Side-chain replacements in a minibinder against a DUF6883 domain-containing protein

The target is a DUF6883 domain-containing protein from Chromatiaceae.

Target sequence: MRLPNANRAAIRPEKITHYLLSDDHPAGRHKARFFRACGFSKAAWKQLEAALLQHAVEHPVYEEQSTPFGVSYAIDGPLPSPDGRAPSIRAIWFLESGQNAPQFVTAYPLKARRN

Starting binder sequence: GEEEALKFAKEFAEKKFGKDYELSFIDPHPVSENTLMAIFTMRPKSDPSASAQLLHIFLEKKDGKLIVYVIYGPGVKEVVTIN

Backbone model:
């Protein structure tokens, strides 16, 4: 299954600039170290935005969680990065009931799988 | 506020699951003015190699009460009302 309406998916810019790429956010601090180590930067934050939007289009939904408020979608797959690597990440999107544009919630690295 | 609601969600999750699971808070997401989603990963302490599953906790303020929805796997597992 693919993310519904993935071509309408949206990311609030502050999720990238003040959360995923900011050392100052308590919940995002470790994620920021990861994404910056991959070569993403606050100055070029749109690179991360574009990468996350493309990731949502290119990869299937790993897990779908229906809730009374909408549906949460976890999408797992490699994230091509400016440093030339493509680490596996999980991105979480939320499609609120009655809306047609999934909203970005968060993303974080996945451990390498054995196989 | 949001900080207070998040503190509640973290304490609630740790109290309910922390004995048997390693919990990691992922992110809050405001759903609406009165509803916050808190997402955790949880992995059995007995199996550190297991894939973590997602835990969704929604905190809804309604009619002067706090309603907590606990969701992992199919469906809502628990709904708790706090006065």
């Amino acid at each position: 299954m693919r993310l519904p309406n993935a071509n309408r998916a949206a990311i609030r810019p502050e999720k990238i600039t003040h959360y995923l790429l900011s050392d100052d956010h308590p919940a995002g601090r470790h994620k920021a170290r990861f994404f910056r180590a991959c070569g993403f930067s606050k100055a070029a934050w749109k690179q991360l935005e574009a990468a996350l939007l493309q990731h949502a289009v290119e990869h299937p939904v790993y897990e779908e969680q229906s809730t009374p408020f909408g549906v949460s979608y976890a999408i797992d797959g490699p994230l091509p990065s400016p440093d030339g690597r493509a680490p596996s990440i999980r991105a979480i999107w939320f499609l609120e009931s009655g809306q047609n544009a999934p909203q970005f919630v968060t993303a974080y690295p996945l451990k390498a799988r054995r196989n | 506020g949001e900080e207070e609601a998040l503190k509640f969600a973290k304490e609630f999750a740790e109290k309910k699951f922390g004995k048997d699971y390693e919990l990691s808070f992922i992110d809050p997401h405001p759903v609406s003015e009165n509803t916050l989603m808190a997402i955790f990963t949880m992995r059995p302490k007995s199996d550190p190699s297991a894939s973590a599953q997602l835990l969704h906790i929604f905190l809804e303020k309604k009619d002067g009460k706090l309603i907590v929805y606990v969701i992992y796997g199919p469906g809502v597992k628990e709904v708790v009302t706090i006065n």

Nothing here is measured experimentally; all structures and binding effects are computational predictions.

Consider first the binder replacements H29Y and P74G, which together are predicted to help binding. H29, in the first strand, rests against target V105, while Y29 also reaches target F94, E96 and Q103 and hydrogen-bonds to E96. The loop residue P74 has no lasting target contact, whereas G74 forms backbone hydrogen bonds with target Q65 and S66, and binder G75 gains one to Q65. A few packing contacts elsewhere are lost. The larger ring plausibly covers more of the target's sheet, and glycine may free the loop to pair with it, but their contributions cannot be separated. This design becomes the running best.

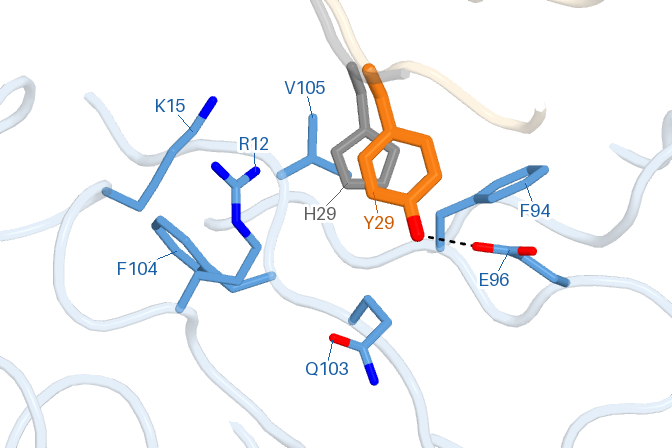
H29Y near target F94, E96, Q103 and V105, with the old side chain in gray, the new one in orange and target residues in blue. Each close-up shows one of several predicted models, with close polar atoms joined by dashes; a bond that most other predictions lack is treated as absent in the text.

For Y72K, the computed verdict is destabilizing for binding. Binder Y72, in the fourth strand, only grazes target Q65, and lysine makes no steady contact. The backbone bonds from binder G74 to target S66 and from binder G75 to target Q65 disappear, suggesting that this position supports the neighboring loop. Y72 stays.

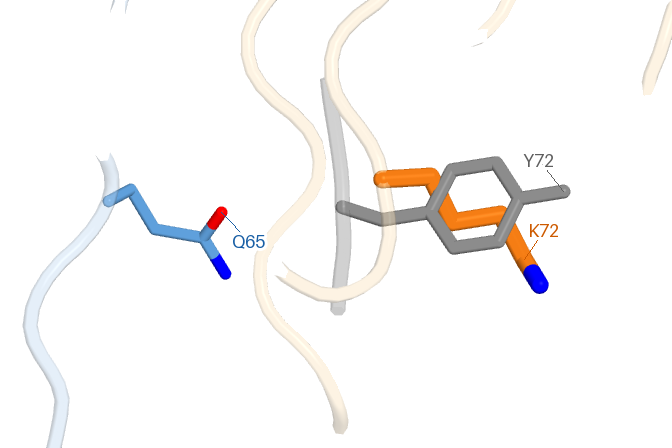
Y72K beside target Q65.

With D27H and I39M, the modelled complex seems far more loosely bound. Binder D27 forms a salt bridge with target K15, which histidine reduces to a hydrogen bond, and binder I26 loses its backbone bond to target K31. In the second strand, M39 touches target I92 just as isoleucine does. Losing the negative charge beside a lysine is a likely cause, although neither replacement is tested alone. Both are dropped.

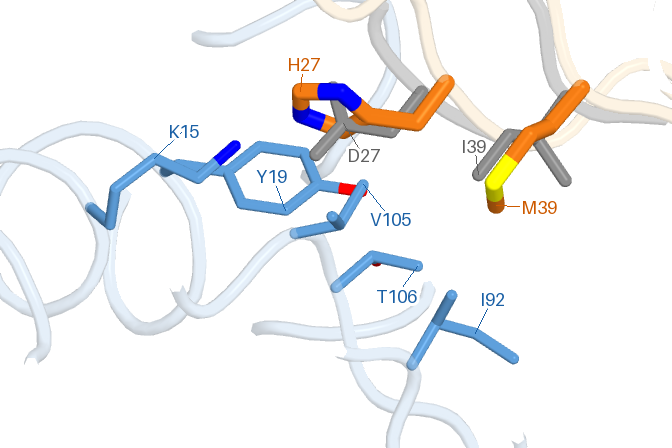
D27H and I39M with target K15, Y19, I92, V105 and T106.

On replacement E60T, predicted binding stays about level. Both side chains lie against target F69 from the third strand, and binder D27 gains a hydrogen bond to target Y19. The contact with F69 apparently needs no charge. The running best keeps E60.

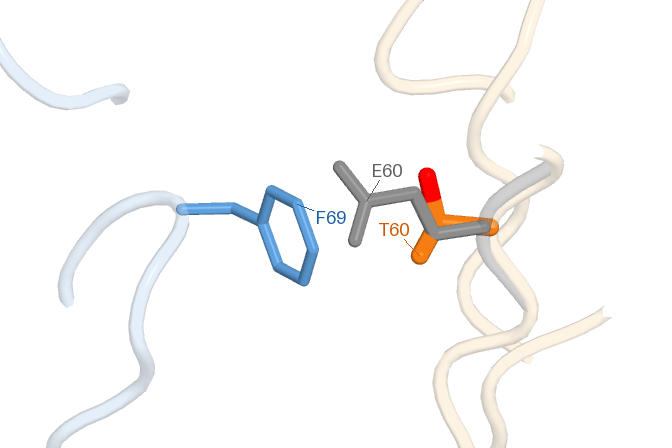
E60T beside target F69.

Consider next F25Y, Y29K and G75S, which together are predicted to hurt binding greatly. Binder Y25 settles against target A27, but K29 loses the tyrosine's contacts with target E96 and V105, and S75 lacks the backbone bond to target Q65. Other contacts rearrange, and the bond from binder I26 to target K31 breaks. Lysine may cover the sheet less well than a flat ring, though the loss cannot be assigned to one replacement. None is kept.

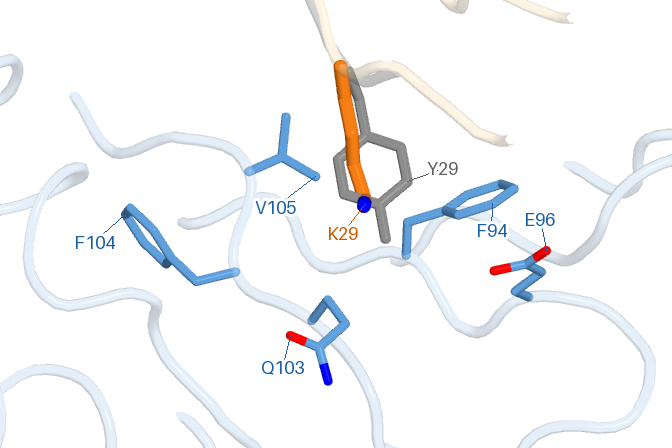
Y29K with target F94, E96, Q103, F104 and V105.

For Y69L, the computed verdict is strongly destabilizing for binding. Binder Y69, in the fourth strand, lies against the target loop residues P68 and F69. Leucine touches the same pair, so the contacts alone do not explain the result. One inference is that an aromatic face fits proline and phenylalanine rings better than a branched aliphatic group does. Y69 is retained.

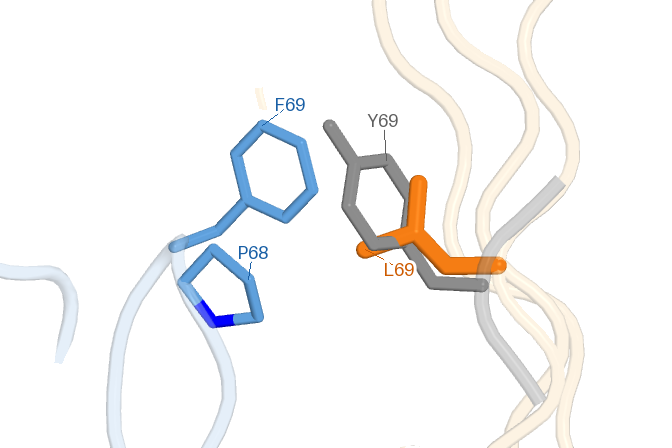
Y69L beside target P68 and F69.

With I71L, the modelled complex seems more loosely bound. Binder I71, also in the fourth strand, touches target Q65 and T67, while leucine keeps only T67. The backbone bond between binder G74 and target S66 is lost too. Moving the side-chain branch outward may disturb the fit of the nearby loop, and the replacement is not adopted.

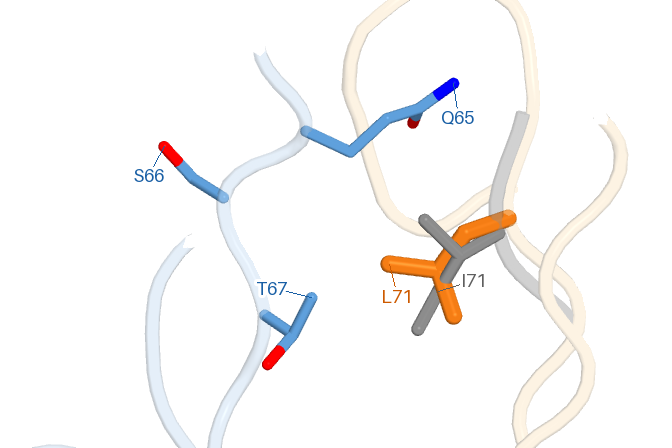
I71L with target Q65, S66 and T67.

On combining H56Y, I71A and G75E, predicted binding goes up. In the third strand, binder Y56 preserves the histidine's hydrogen bond to target S72 and adds packing against target Q65. Binder A71 keeps Q65 but gives up target T67, which binder V76 now touches in place of target P68. Binder E75 retains the backbone bond to Q65. A larger residue at 56 and a smaller one at 71 may complement each other around Q65, but neither is isolated here. All three pass into the new running best.

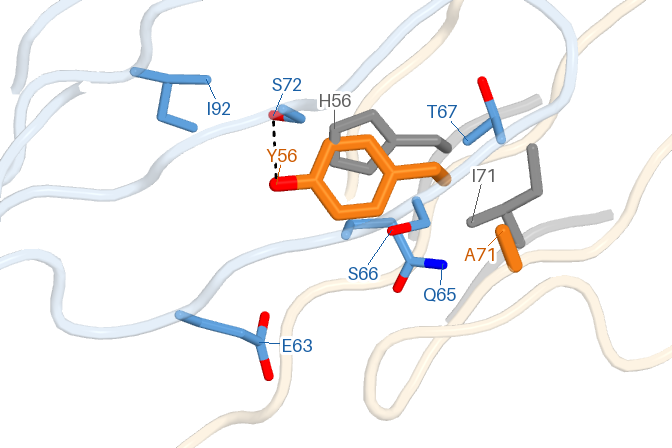
H56Y and I71A near target Q65, T67 and S72.

Consider Y69E, which is predicted to hurt binding greatly. Glutamate still touches target P68 and F69, but the bond from binder G74 to target S66 is lost, and new contacts elsewhere do not compensate. A carboxylate is probably a poor partner for these nonpolar rings and, like leucine, offers no aromatic face. Binder Y69 stays.

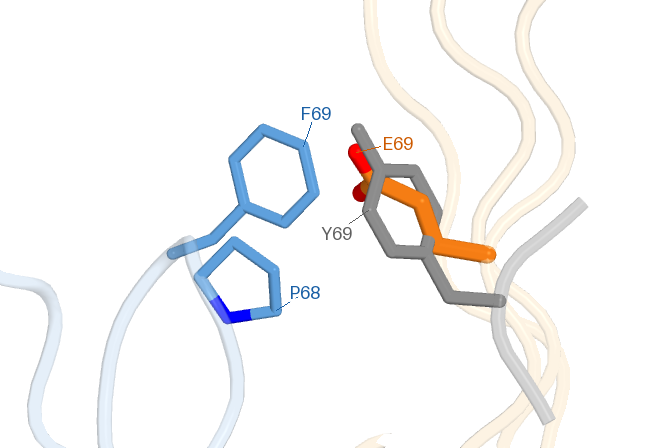
Y69E beside target P68 and F69.

For D27L, T35S and L54G together, the computed verdict is strongly destabilizing for binding. In the running best, binder D27 contacts target Y19 and hydrogen-bonds to target T106, binder T35 touches target F69, and binder L54 touches target I92. The variant cannot be placed reliably on the target, so its contacts are unknown. Removing a polar anchor while trimming two packing side chains could account for the outcome. The set is discarded.

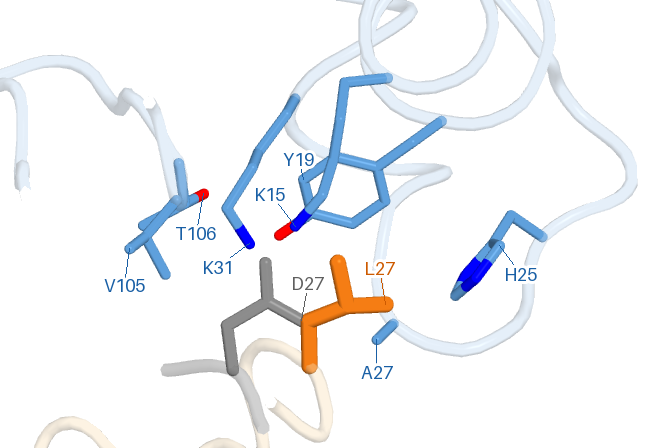
D27L with nearby target residues, including K15, Y19 and T106.

With E60D and A71V, the modelled complex seems more loosely bound. Binder D60 still meets target F69, and V71 still meets target Q65. However, binder V76 shifts from target T67 back to P68, and binder G74 loses its bond to target S66. Valine may unsettle the arrangement formed around binder Y56 and A71, although the shorter acid could also contribute. Neither is carried forward.

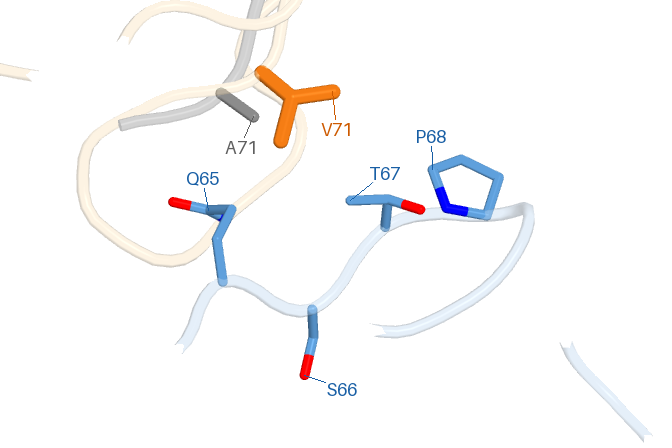
A71V with target Q65, S66, T67 and P68.

On replacement E75L, predicted binding holds roughly steady. This fifth-strand position hydrogen-bonds to target Q65 through its backbone both before and after, which probably explains why exchanging a charged side chain for a nonpolar one matters little. E75 remains.

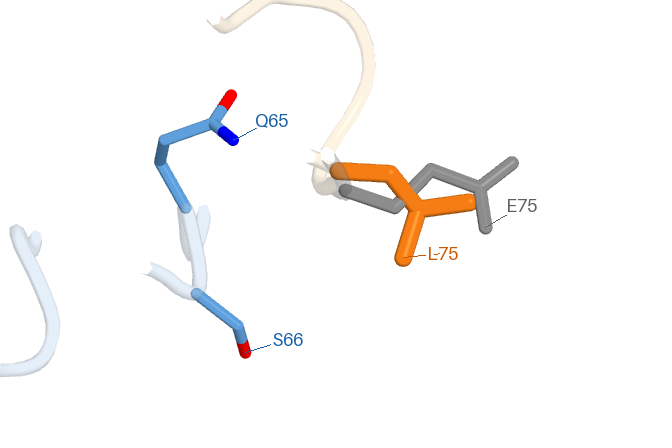
E75L beside target Q65 and S66.

Consider P28S, which is predicted to help binding. Proline and serine both make only marginal contact with target K15, so the contacts offer no explanation. Serine restores a backbone NH and removes the ring constraint, which might let the first strand sit more comfortably between binder D27 and Y29. This design becomes the running best.

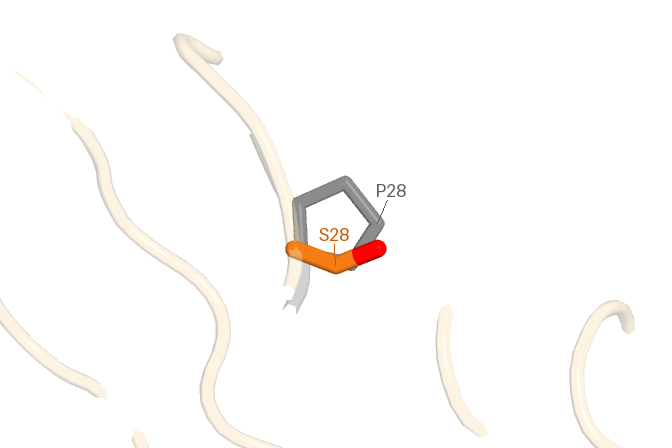
P28S, with no target residue near enough to be drawn.

For V31T, Y69Q and A71V together, the computed verdict is strongly destabilizing for binding. Binder T31 keeps target F94 and V71 keeps target Q65, but Q69 scarcely reaches target P68 and F69. As in the earlier design containing A71V, binder G74 loses its bond to target S66 and binder V76 leaves target T67. Loss of the tyrosine ring is a plausible contributor, given the single replacements at 69, but all three may matter. None is kept.

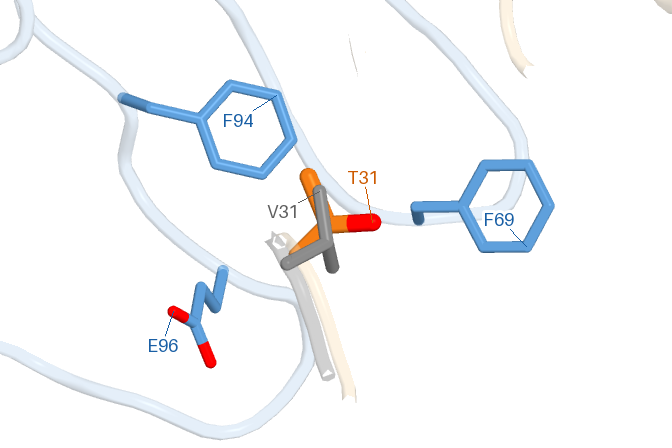
V31T with target F69, F94 and E96.

With M37W, L54V and Y69W, the modelled complex seems far more loosely bound. In the second strand, binder W37 adds target S72 and I92 to the methionine's contacts with F94 and V105, while binder V54 and W69 keep their predecessors' partners. Despite some gains elsewhere, binder Y29, I39 and F58 lose contact with target Q103, I92 and F94, respectively. A bulky central tryptophan may displace its neighbors, though its effect is not isolated. The running best is unchanged.

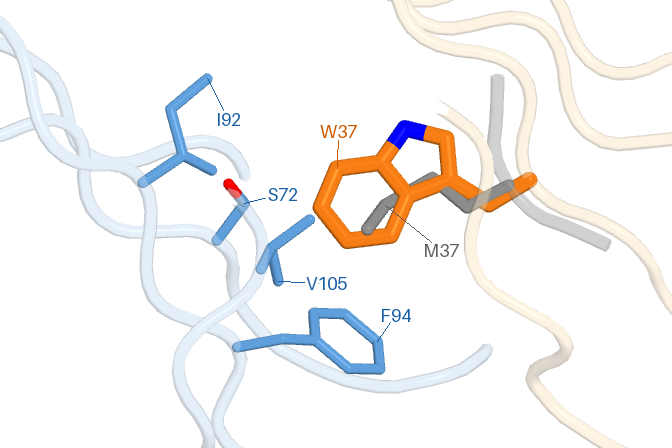
M37W with target S72, I92, F94 and V105.

On replacement E75Y, predicted binding stays about the same. The backbone bond to target Q65 persists and the ring gains no contact, which agrees with the tolerance of leucine here. E75 is retained.

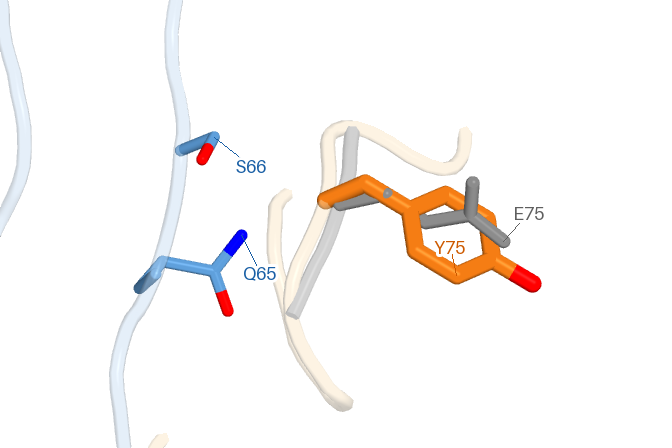
E75Y beside target Q65 and S66.

Consider Y72F, which is predicted to leave binding essentially unchanged. Where tyrosine only brushes target Q65, phenylalanine forms a backbone hydrogen bond to it, without evident benefit. The hydroxyl appears dispensable, and the running best keeps Y72.

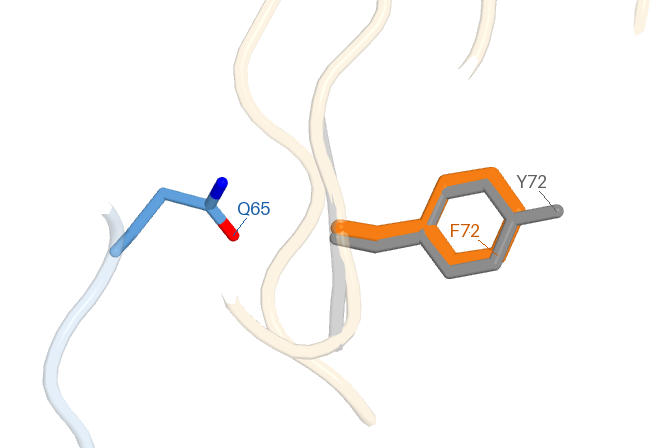
Y72F beside target Q65.

For Y72L, the computed verdict is about neutral for binding. Leucine likewise exchanges the slight contact with target Q65 for a backbone bond. Since tyrosine, phenylalanine and leucine perform similarly and lysine does worse, this position seems to prefer hydrophobic character without requiring a ring. The replacement is not adopted.

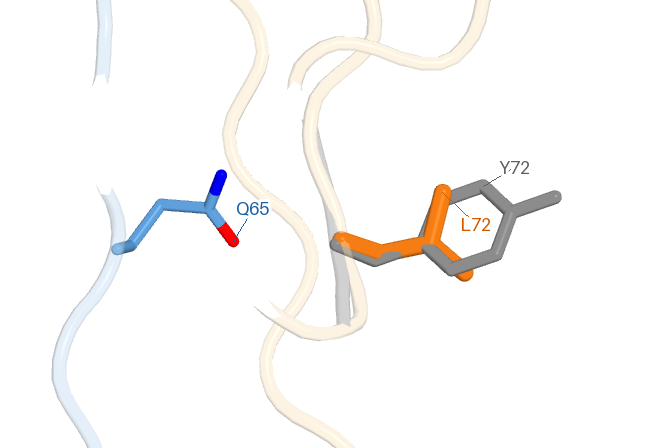
Y72L beside target Q65.

The best design overall carries P28S, H29Y, H56Y, I71A, P74G and G75E. It is predicted to bind far better than the starting binder, and its interface is modelled with confidence.

Final binder sequence: GEEEALKFAKEFAEKKFGKDYELSFIDSYPVSENTLMAIFTMRPKSDPSASAQLLYIFLEKKDGKLIVYVAYGGEVKEVVTIN

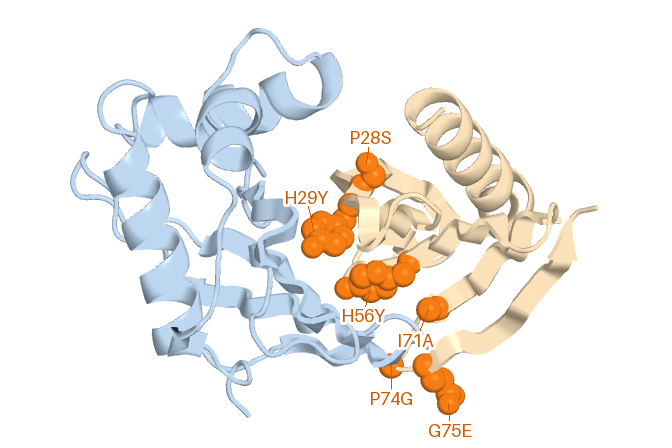
The whole final complex, with the target in pale blue, the binder in pale orange and side chains that differ from the start as orange spheres.

For this target, the predictions favor a binder sheet that covers the nonpolar surface of target I92, F94 and V105, here using binder V31, M37, I39, L54 and F58. Around this core they favor tyrosine at binder position 69, against target P68 and F69. Tyrosines at 29, over target F94, Q103 and V105, and at 56, against target Q65 and S72, also belong to improved designs, though each arrives with other replacements. An acidic residue at binder position 27 appears to suit target K15 and T106, alongside the backbone bond from binder I26 to target K31, and serine is preferred to proline at 28.

Along target Q65 and S66, the predictions favor backbone hydrogen bonding, achieved with glycine at binder position 74, alanine at 71 in the presence of Y56, and a hydrophobic residue at 72. Binder position 75 accepts glutamate, leucine or tyrosine, and 60 accepts glutamate or threonine. Single replacements argue against leucine or glutamate at 69, leucine at 71 and lysine at 72. Combined replacements argue, less directly, against removing the acid at 27, losing the ring at 29 or crowding the core with tryptophan at 37.